# Mutating a minibinder against nucleoside 2-deoxyribosyltransferase

The target is nucleoside 2-deoxyribosyltransferase from a Candidatus Woesearchaeota archaeon.

Target sequence: MKNILVLGALPKDEERIGIYKSIASVCKEHADNISTPIETAGFKGTEKERYERAFQKVREADLIIGELSEPSTGQGMEIMEAANLNKPVVILALEGSKVSGLVRGCPAVKKILFYNDKGDLKKKLEKHLTS

Starting binder sequence: SSSSSSSSSKLPKKIIELVKELIKESEISPEKFFEALLYAYALGGNAKEMEKILSKKLPKNIDKKKLKELVKLLEKSNGDFFKILREIFDVIFS

Predicted structure:
Amino acid sequence: MKNILVLGALPKDEERIGIYKSIASVCKEHADNISTPIETAGFKGTEKERYERAFQKVREADLIIGELSEPSTGQGMEIMEAANLNKPVVILALEGSKVSGLVRGCPAVKKILFYNDKGDLKKKLEKHLTS
Amino acid sequence: SSSSSSSSSKLPKKIIELVKELIKESEISPEKFFEALLYAYALGGNAKEMEKILSKKLPKNIDKKKLKELVKLLEKSNGDFFKILREIFDVIFS
């Protein structure tokens, strides 16, 4: 596929960066371009420009991976737009995290993968992408 | 504070200097350079991978010697990337 979009909270520390790097390390074997929240953390722009950038990336994506251990209203809006555009969504969340019932019921959400650590995340995501 | 800095703070300053030189010499916008840098950091597991990614995303006239030096310095400071990122951001966009 050409484009994978990773959604998630803007990284505040090295642990969150490590999660997104782990997702990207798997995805780069399956797509030409991978967009992550690491990239967004350096974006300087207005709230309108942030909105347009975020939704342009949803429109360009062939697959969306939602890392929802720290969910937000914005991620919900992006997942809903993915559903409107018939884009497949895979959810990743730390084991024990609460995933909204609307996300679980969303027809675009093809899989929800709960993970215990970065190694477990990579194995489960790779298995999904190669199956 | 007024005390002169020692060796431990020099890596971020050198990184900032290289970034400024690369932007100026290649005439790339600071925003696009910064996006490319973050993209390569997200996808590259080491300096070699980051250099390959950056070489493809940056203009052909980019100084490859300075680029190689930059990614090696970033690899050495990987545990402090957010601190370095904030400093680069503040200097470039101030």

All structures and binding effects described here are predicted by computation, not measured in a laboratory.

Step 1. The starting binder is the first template. Its L38, in helix 2, rests against target E39 and G42, and its F82, in helix 5, against target P11 and I17. What follows from L to E at position 38 and F to Y at position 82? Prediction: a loss of binding, so the template stays. The variant cannot be placed reliably on the target. A carboxylate beside target E39 may be repelled, though the two mutations are not separated.

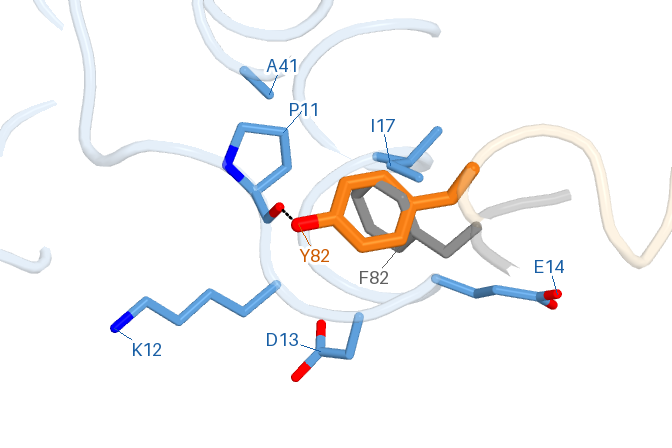
F to Y at binder position 82 near target P11, E14 and I17, with the old side chain gray, the new one orange and target residues blue. Each close-up shows one of several predicted models, with close polar atoms joined by dashes; the discussion ignores those that don't recur across predictions.

Step 2. Binder E31, in helix 2, has no lasting contact with the target. Does E to Q at position 31 matter? Prediction: a gain in binding, and this variant becomes the template. Q31 lies against target F43, and binder L43 adds contact with target K28. A neutral amide is probably easier than a charge to settle beside an aromatic ring.

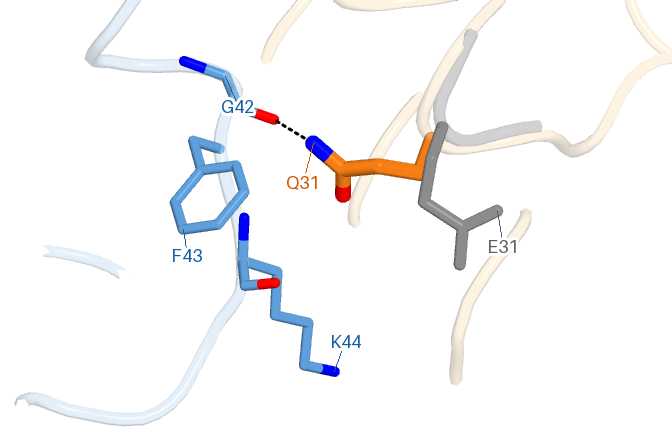
E to Q at binder position 31, with target G42, F43 and K44.

Step 3. Binder K57, in helix 3, grazes target N33, while F89, in helix 5, leans on target K44. How does the design fare with K to N at position 57 and F to Y at position 89? Prediction: a large loss, and neither is kept. No dependable bound arrangement emerges, so contacts cannot explain the result or assign it to either mutation.

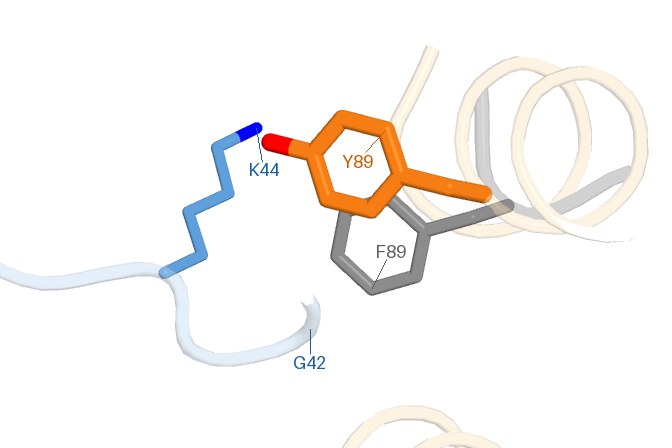
F to Y at binder position 89, laid onto the template's pose, with target G42 and K44.

Step 4. In this template, neither binder F34 in helix 2 nor E69 in helix 4 touches the target consistently. What comes of F to I at position 34 and E to K at position 69? Prediction: the pair boosts binding, and both enter the template. I34 meets target G42, while K69 still has no regular partner. A compact hydrophobic side chain may fit well over glycine, but the charge reversal could also contribute.

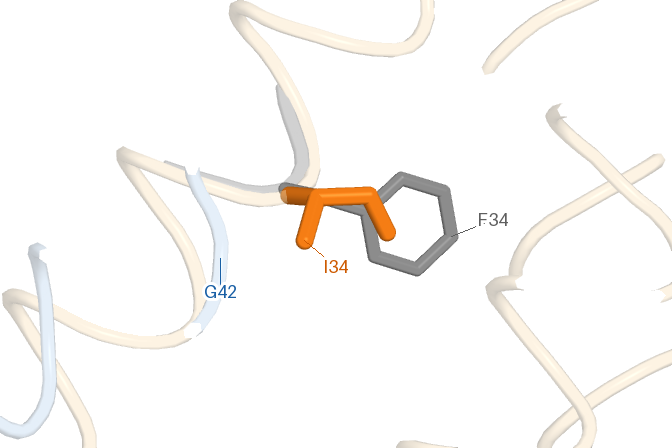
F to I at binder position 34, with target G42.

Step 5. Binder Y39, in helix 2, hydrogen-bonds to the backbone of target I34 and touches target E39. Binder F82 covers target P11, K12, D13 and I17. What about Y to N at position 39 with F to Y at position 82? Prediction: essentially no change, and the template stands. N39 keeps the backbone bond and adds a hydrogen bond to target E39. Y82 bonds to the backbone of target P11 and touches P11, I17 and A41. Tyrosine seems tolerable here, which casts suspicion on binder E38 in step 1.

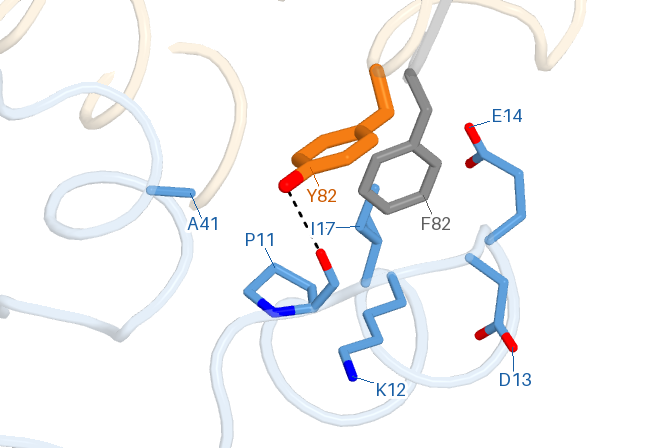
F to Y at binder position 82, with target P11, I17, A41 and nearby residues.

Step 6. Binder A42, in helix 2, sits against target I38, and the binder's loop residue G79 brushes target E14. What is the effect of A to V at position 42 and G to I at position 79? Prediction: binding is sharply diminished, and both are dropped. V42 still meets target I38, but I79 finds no stable partner. Binder Y41 loses its backbone hydrogen bond to target K21. Binder F81 gains one to target E14, but D80 also approaches that like charge. Valine may crowd a tight spot, or the loop may need glycine's flexibility.

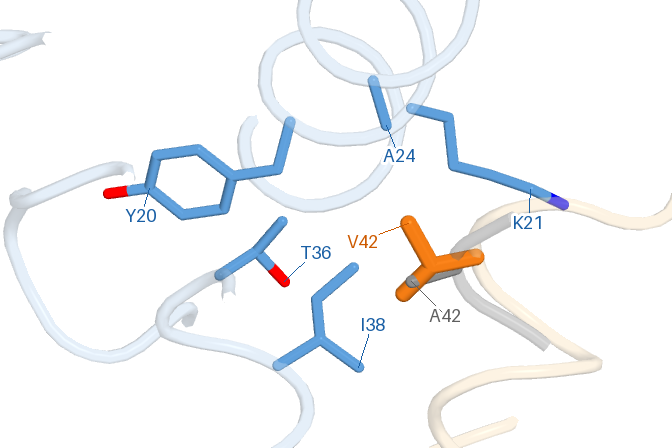
A to V at binder position 42, with target K21, A24, T36 and I38.

Step 7. Binder E35, in helix 2, forms a salt bridge with target R53, and binder F89 now lies on target A41 and G42. Where do E to D at position 35 and F to V at position 89 lead? Prediction: to a gain, and both are carried forward. D35 keeps the bridge, although it sits near the like charge of target E39. V89 touches target G42 and K44, and binder F81 gains a backbone hydrogen bond to target E14. Shorter side chains may let the helices seat better, though neither is tested alone.

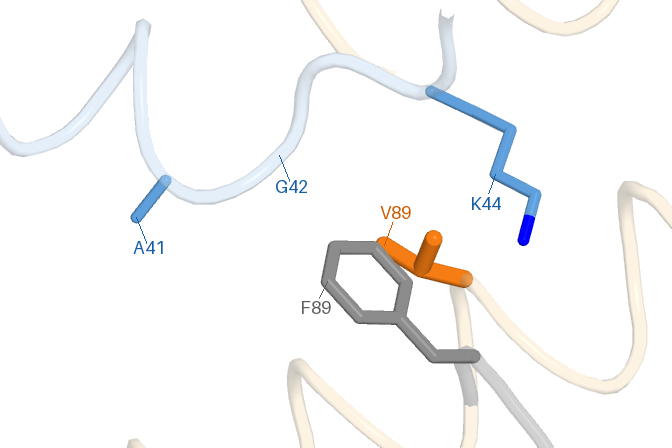
F to V at binder position 89, with target A41, G42 and K44.

Step 8. Binder Y41, in helix 2, contacts target K21 and makes a backbone hydrogen bond with it. Binder F82 rests on target P11 and K12. What happens with Y to L at position 41 and F to D at position 82? Prediction: a steep loss, leaving the template as it is. The binder's placement becomes uncertain. Removing both rings probably costs nonpolar contact, and aspartate may be unwelcome near target D13 and E14.

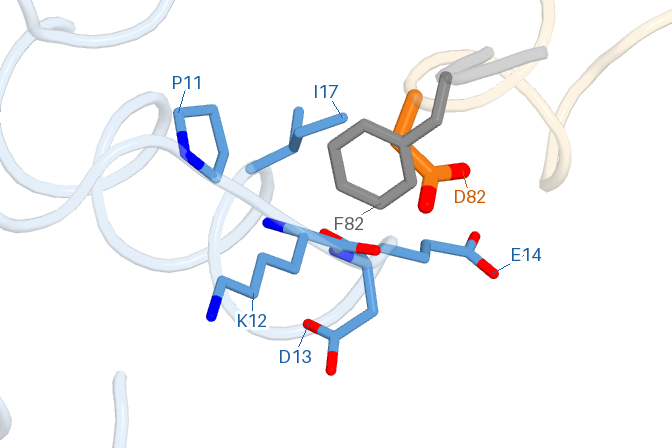
F to D at binder position 82, with target P11 through E14 and I17.

Step 9. Binder L38 touches target I38 and E39. Binder L43, also in helix 2, nestles among target A24, K28 and I34, with a backbone hydrogen bond to K28. How do L to N at position 38 and L to F at position 43 perform? Prediction: they greatly diminish binding and are discarded. No trustworthy complex is obtained. Asparagine may be too polar for its site, phenylalanine too bulky for its own, or both.

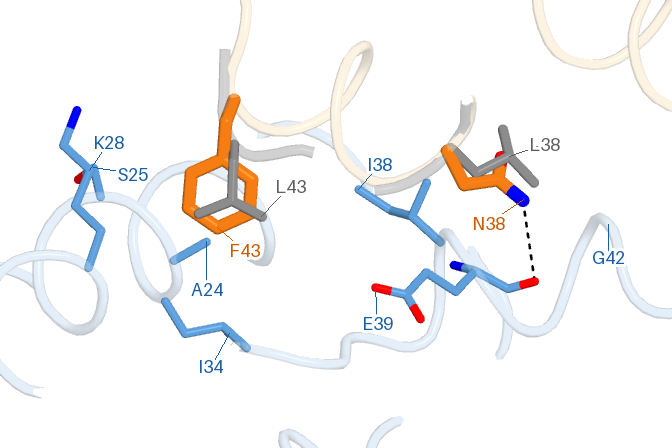
L to N at binder position 38 and L to F at 43, with target A24, K28, I34, I38 and E39.

Step 10. Binder L43 has the same neighbors, target A24, K28 and I34. What does L to Y at position 43 do by itself? Prediction: a large loss, so leucine stays. The variant has no well-defined position on the target. This single mutation suggests that the hollow suits leucine better than an aromatic ring.

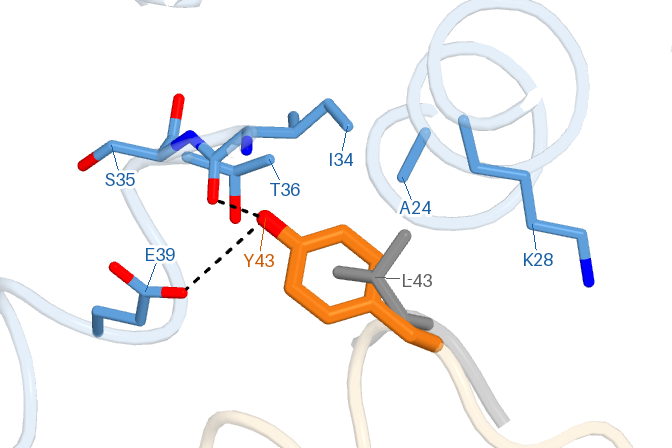
L to Y at binder position 43, with target A24, K28, I34 and their neighbors.

Step 11. Binder L38 again starts against target I38 and E39, and L43 against target A24, K28 and I34. What results from L to F at both positions 38 and 43? Prediction: binding falls steeply, and the template is retained. F38 touches target I38, A41 and G42. F43 keeps leucine's neighbors but loses the backbone bond to target K28. Binder Y41 and F82 gain contacts, while the bridge from binder D35 to target R53 and the backbone bond from binder F81 to target E14 disappear. The rings probably shift helix 2.

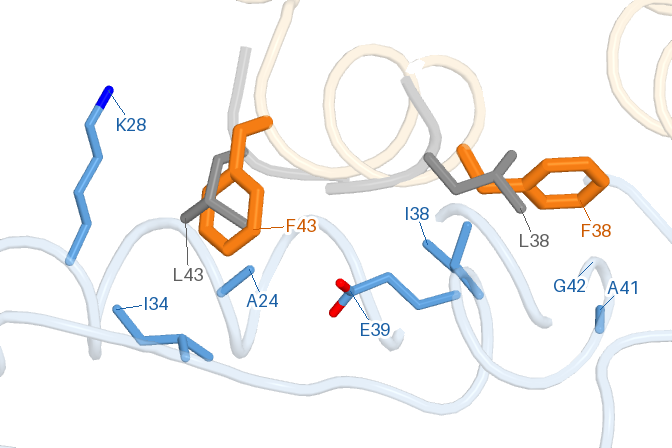
L to F at binder positions 38 and 43, with target A24, K28, I34, I38, A41 and G42.

Step 12. Binder F81, in helix 5, makes a backbone hydrogen bond with target E14. How does F to K at position 81 affect the design? Prediction: it boosts binding and joins the template. K81 has no persistent target contact, but binder Y41 gains target I38, and binder F82 trades target K12 for A41. Binder L85 leaves that alanine, and D80 nears target E14. The contacts give no clear explanation, though a positive charge may suit this acidic neighborhood.

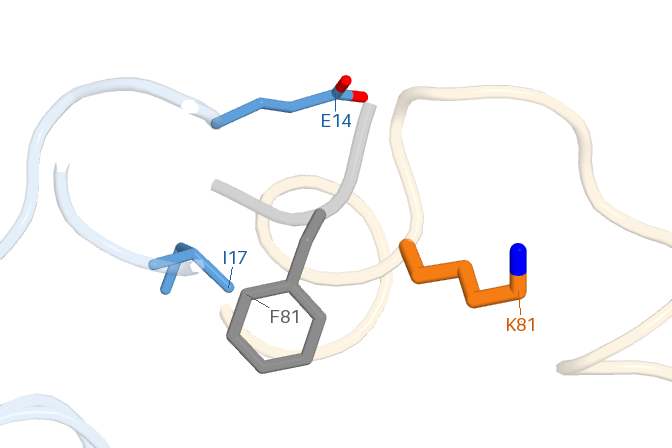
F to K at binder position 81, with target E14 and I17.

Step 13. The binder's loop residue D80 lies near the like charge of target E14, and F93, in helix 5, rests on target K44. What do D to P at position 80 and F to L at position 93 bring? Prediction: binding holds about level, and neither is adopted. P80 touches target E14, and binder K81 and F82 form backbone hydrogen bonds to it. L93 keeps contact with target K44, but binder V89 loses it. Gains at one site may offset losses at the other.

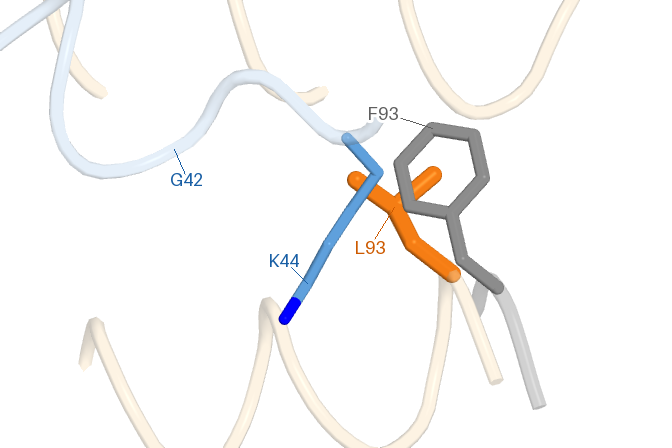
F to L at binder position 93, with target G42 and K44.

Step 14. Binder D80 still faces target E14, while R86, in helix 5, only skims target P11 and A41. What is the outcome of D to S at position 80 and R to M at position 86? Prediction: a gain, making this the new template. S80 hydrogen-bonds to target E14, M86 settles onto target A41, and binder D35 adds contact with target E39. Replacing repulsion with a hydrogen bond and giving alanine a nonpolar partner could both help.

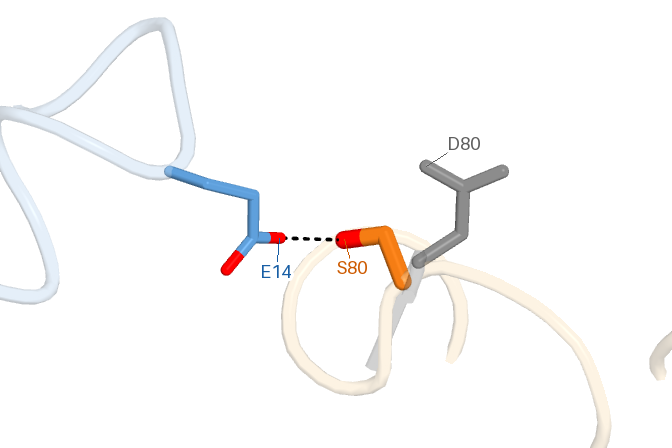
D to S at binder position 80, with target E14.

Step 15. Binder L38 lies against target I38 and E39, and binder Y39 touches target I34 and bonds to its backbone. How does binding respond to L to I at position 38 and Y to L at position 39? Prediction: with a large loss, so both are set aside. Binder I38 keeps the same partners, but L39 touches target E39 instead and loses the backbone bond. Target G42 loses binder I34 and gains M86. The missing hydrogen bond is a plausible cause, and isoleucine's branching may also disturb the fit.

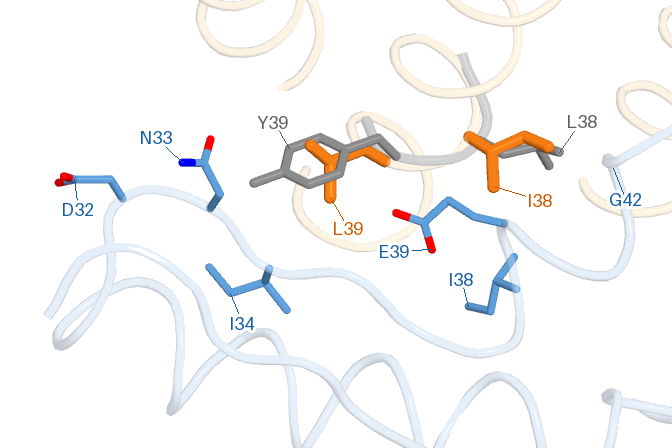
L to I at binder position 38 and Y to L at 39, with target I34, I38, E39 and G42.

Step 16. Binder L38 contacts target I38 and E39, and binder M86 contacts target A41. What follows from L to N at position 38 and M to R at position 86? Prediction: binding is strongly diminished, and the template is unchanged. N38 makes only glancing contact with target I38, E39 and G42, as does R86 with target P11 and A41. Both polar replacements appear to give up useful hydrophobic packing.

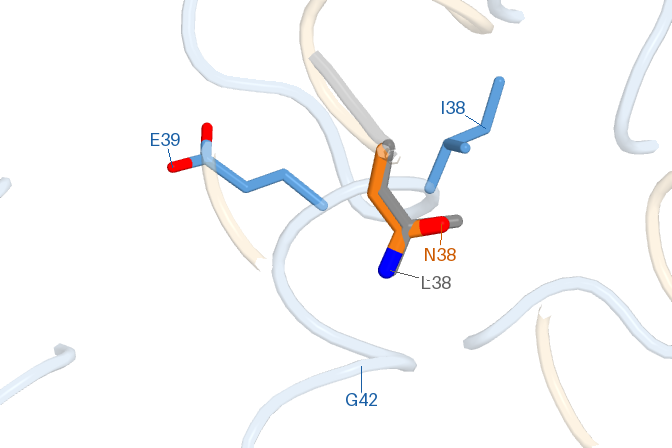
L to N at binder position 38, with target I38, E39 and G42.

Step 17. Binder Y39 holds target I34 through contact and a backbone hydrogen bond, while the binder's loop residue G44 grazes target K21. What comes of Y to F at position 39 and G to E at position 44? Prediction: a loss, and neither is kept. F39 still touches target I34 but lacks the bonding hydroxyl. E44 forms a salt bridge with target K21, and binder K57 bonds to target N33. Binder L43, however, loses target I34 and its backbone bond to target K28. The new interactions apparently do not repay those lost.

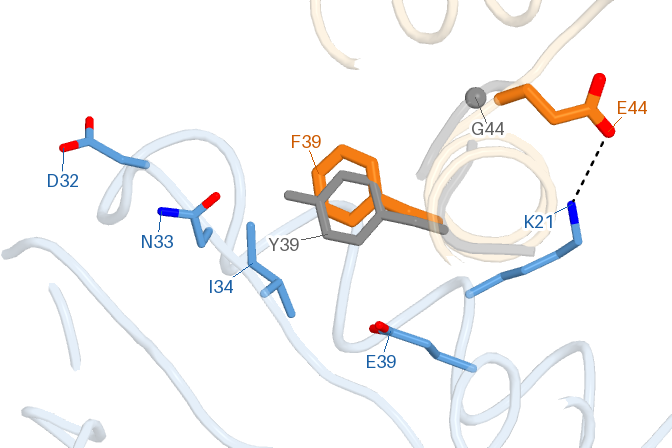
Y to F at binder position 39 and G to E at 44, with target K21, N33, I34 and E39.

The best design is the template from step 14, with a confidently modelled interface and a large predicted gain over the start. It carries the mutations from steps 2, 4, 7, 12 and 14.

Final binder sequence: SSSSSSSSSKLPKKIIELVKELIKESEISPQKFIDALLYAYALGGNAKEMEKILSKKLPKNIDKKKLKKLVKLLEKSNGSKFKILMEIVDVIFS

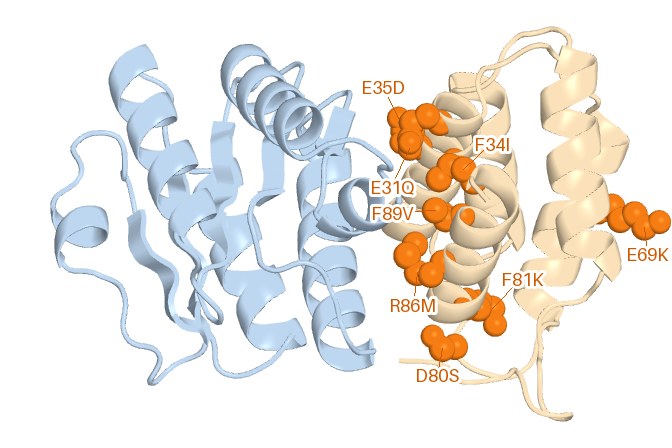
The final complex, with the target pale blue, the binder pale orange and the side chains that differ from the start as orange spheres.

What does this target want? The predictions favor a closely fitted helix 2, with leucine at binder position 38 against target I38 and E39, alanine at 42 against target I38, and leucine at 43 among target A24, K28 and I34. They favor keeping binder Y41 over target I17, K21 and I38, and a hydrogen-bonding side chain, tyrosine or perhaps asparagine, at 39 for the backbone of target I34. Neutral binder Q31 suits target F43, and binder I34 covers target G42.

On helix 5, the predictions favor an aromatic ring at 82 by target P11 and I17, and nonpolar side chains at 86, 89 and 93 along target A41, G42 and K44. Binder S80 and K81 suit the surroundings of target E14. Salt bridges from binder E49 to target K28 and from binder D90 to target K44 complete the modelled interface.

The predictions argue against rings at binder position 43, polar or differently shaped residues at 38, side chains at 39 that cannot hydrogen-bond, and acids at 80 or 82. Most of these preferences come from paired mutations, so the firmest are those tested alone, at positions 31, 43 and 81.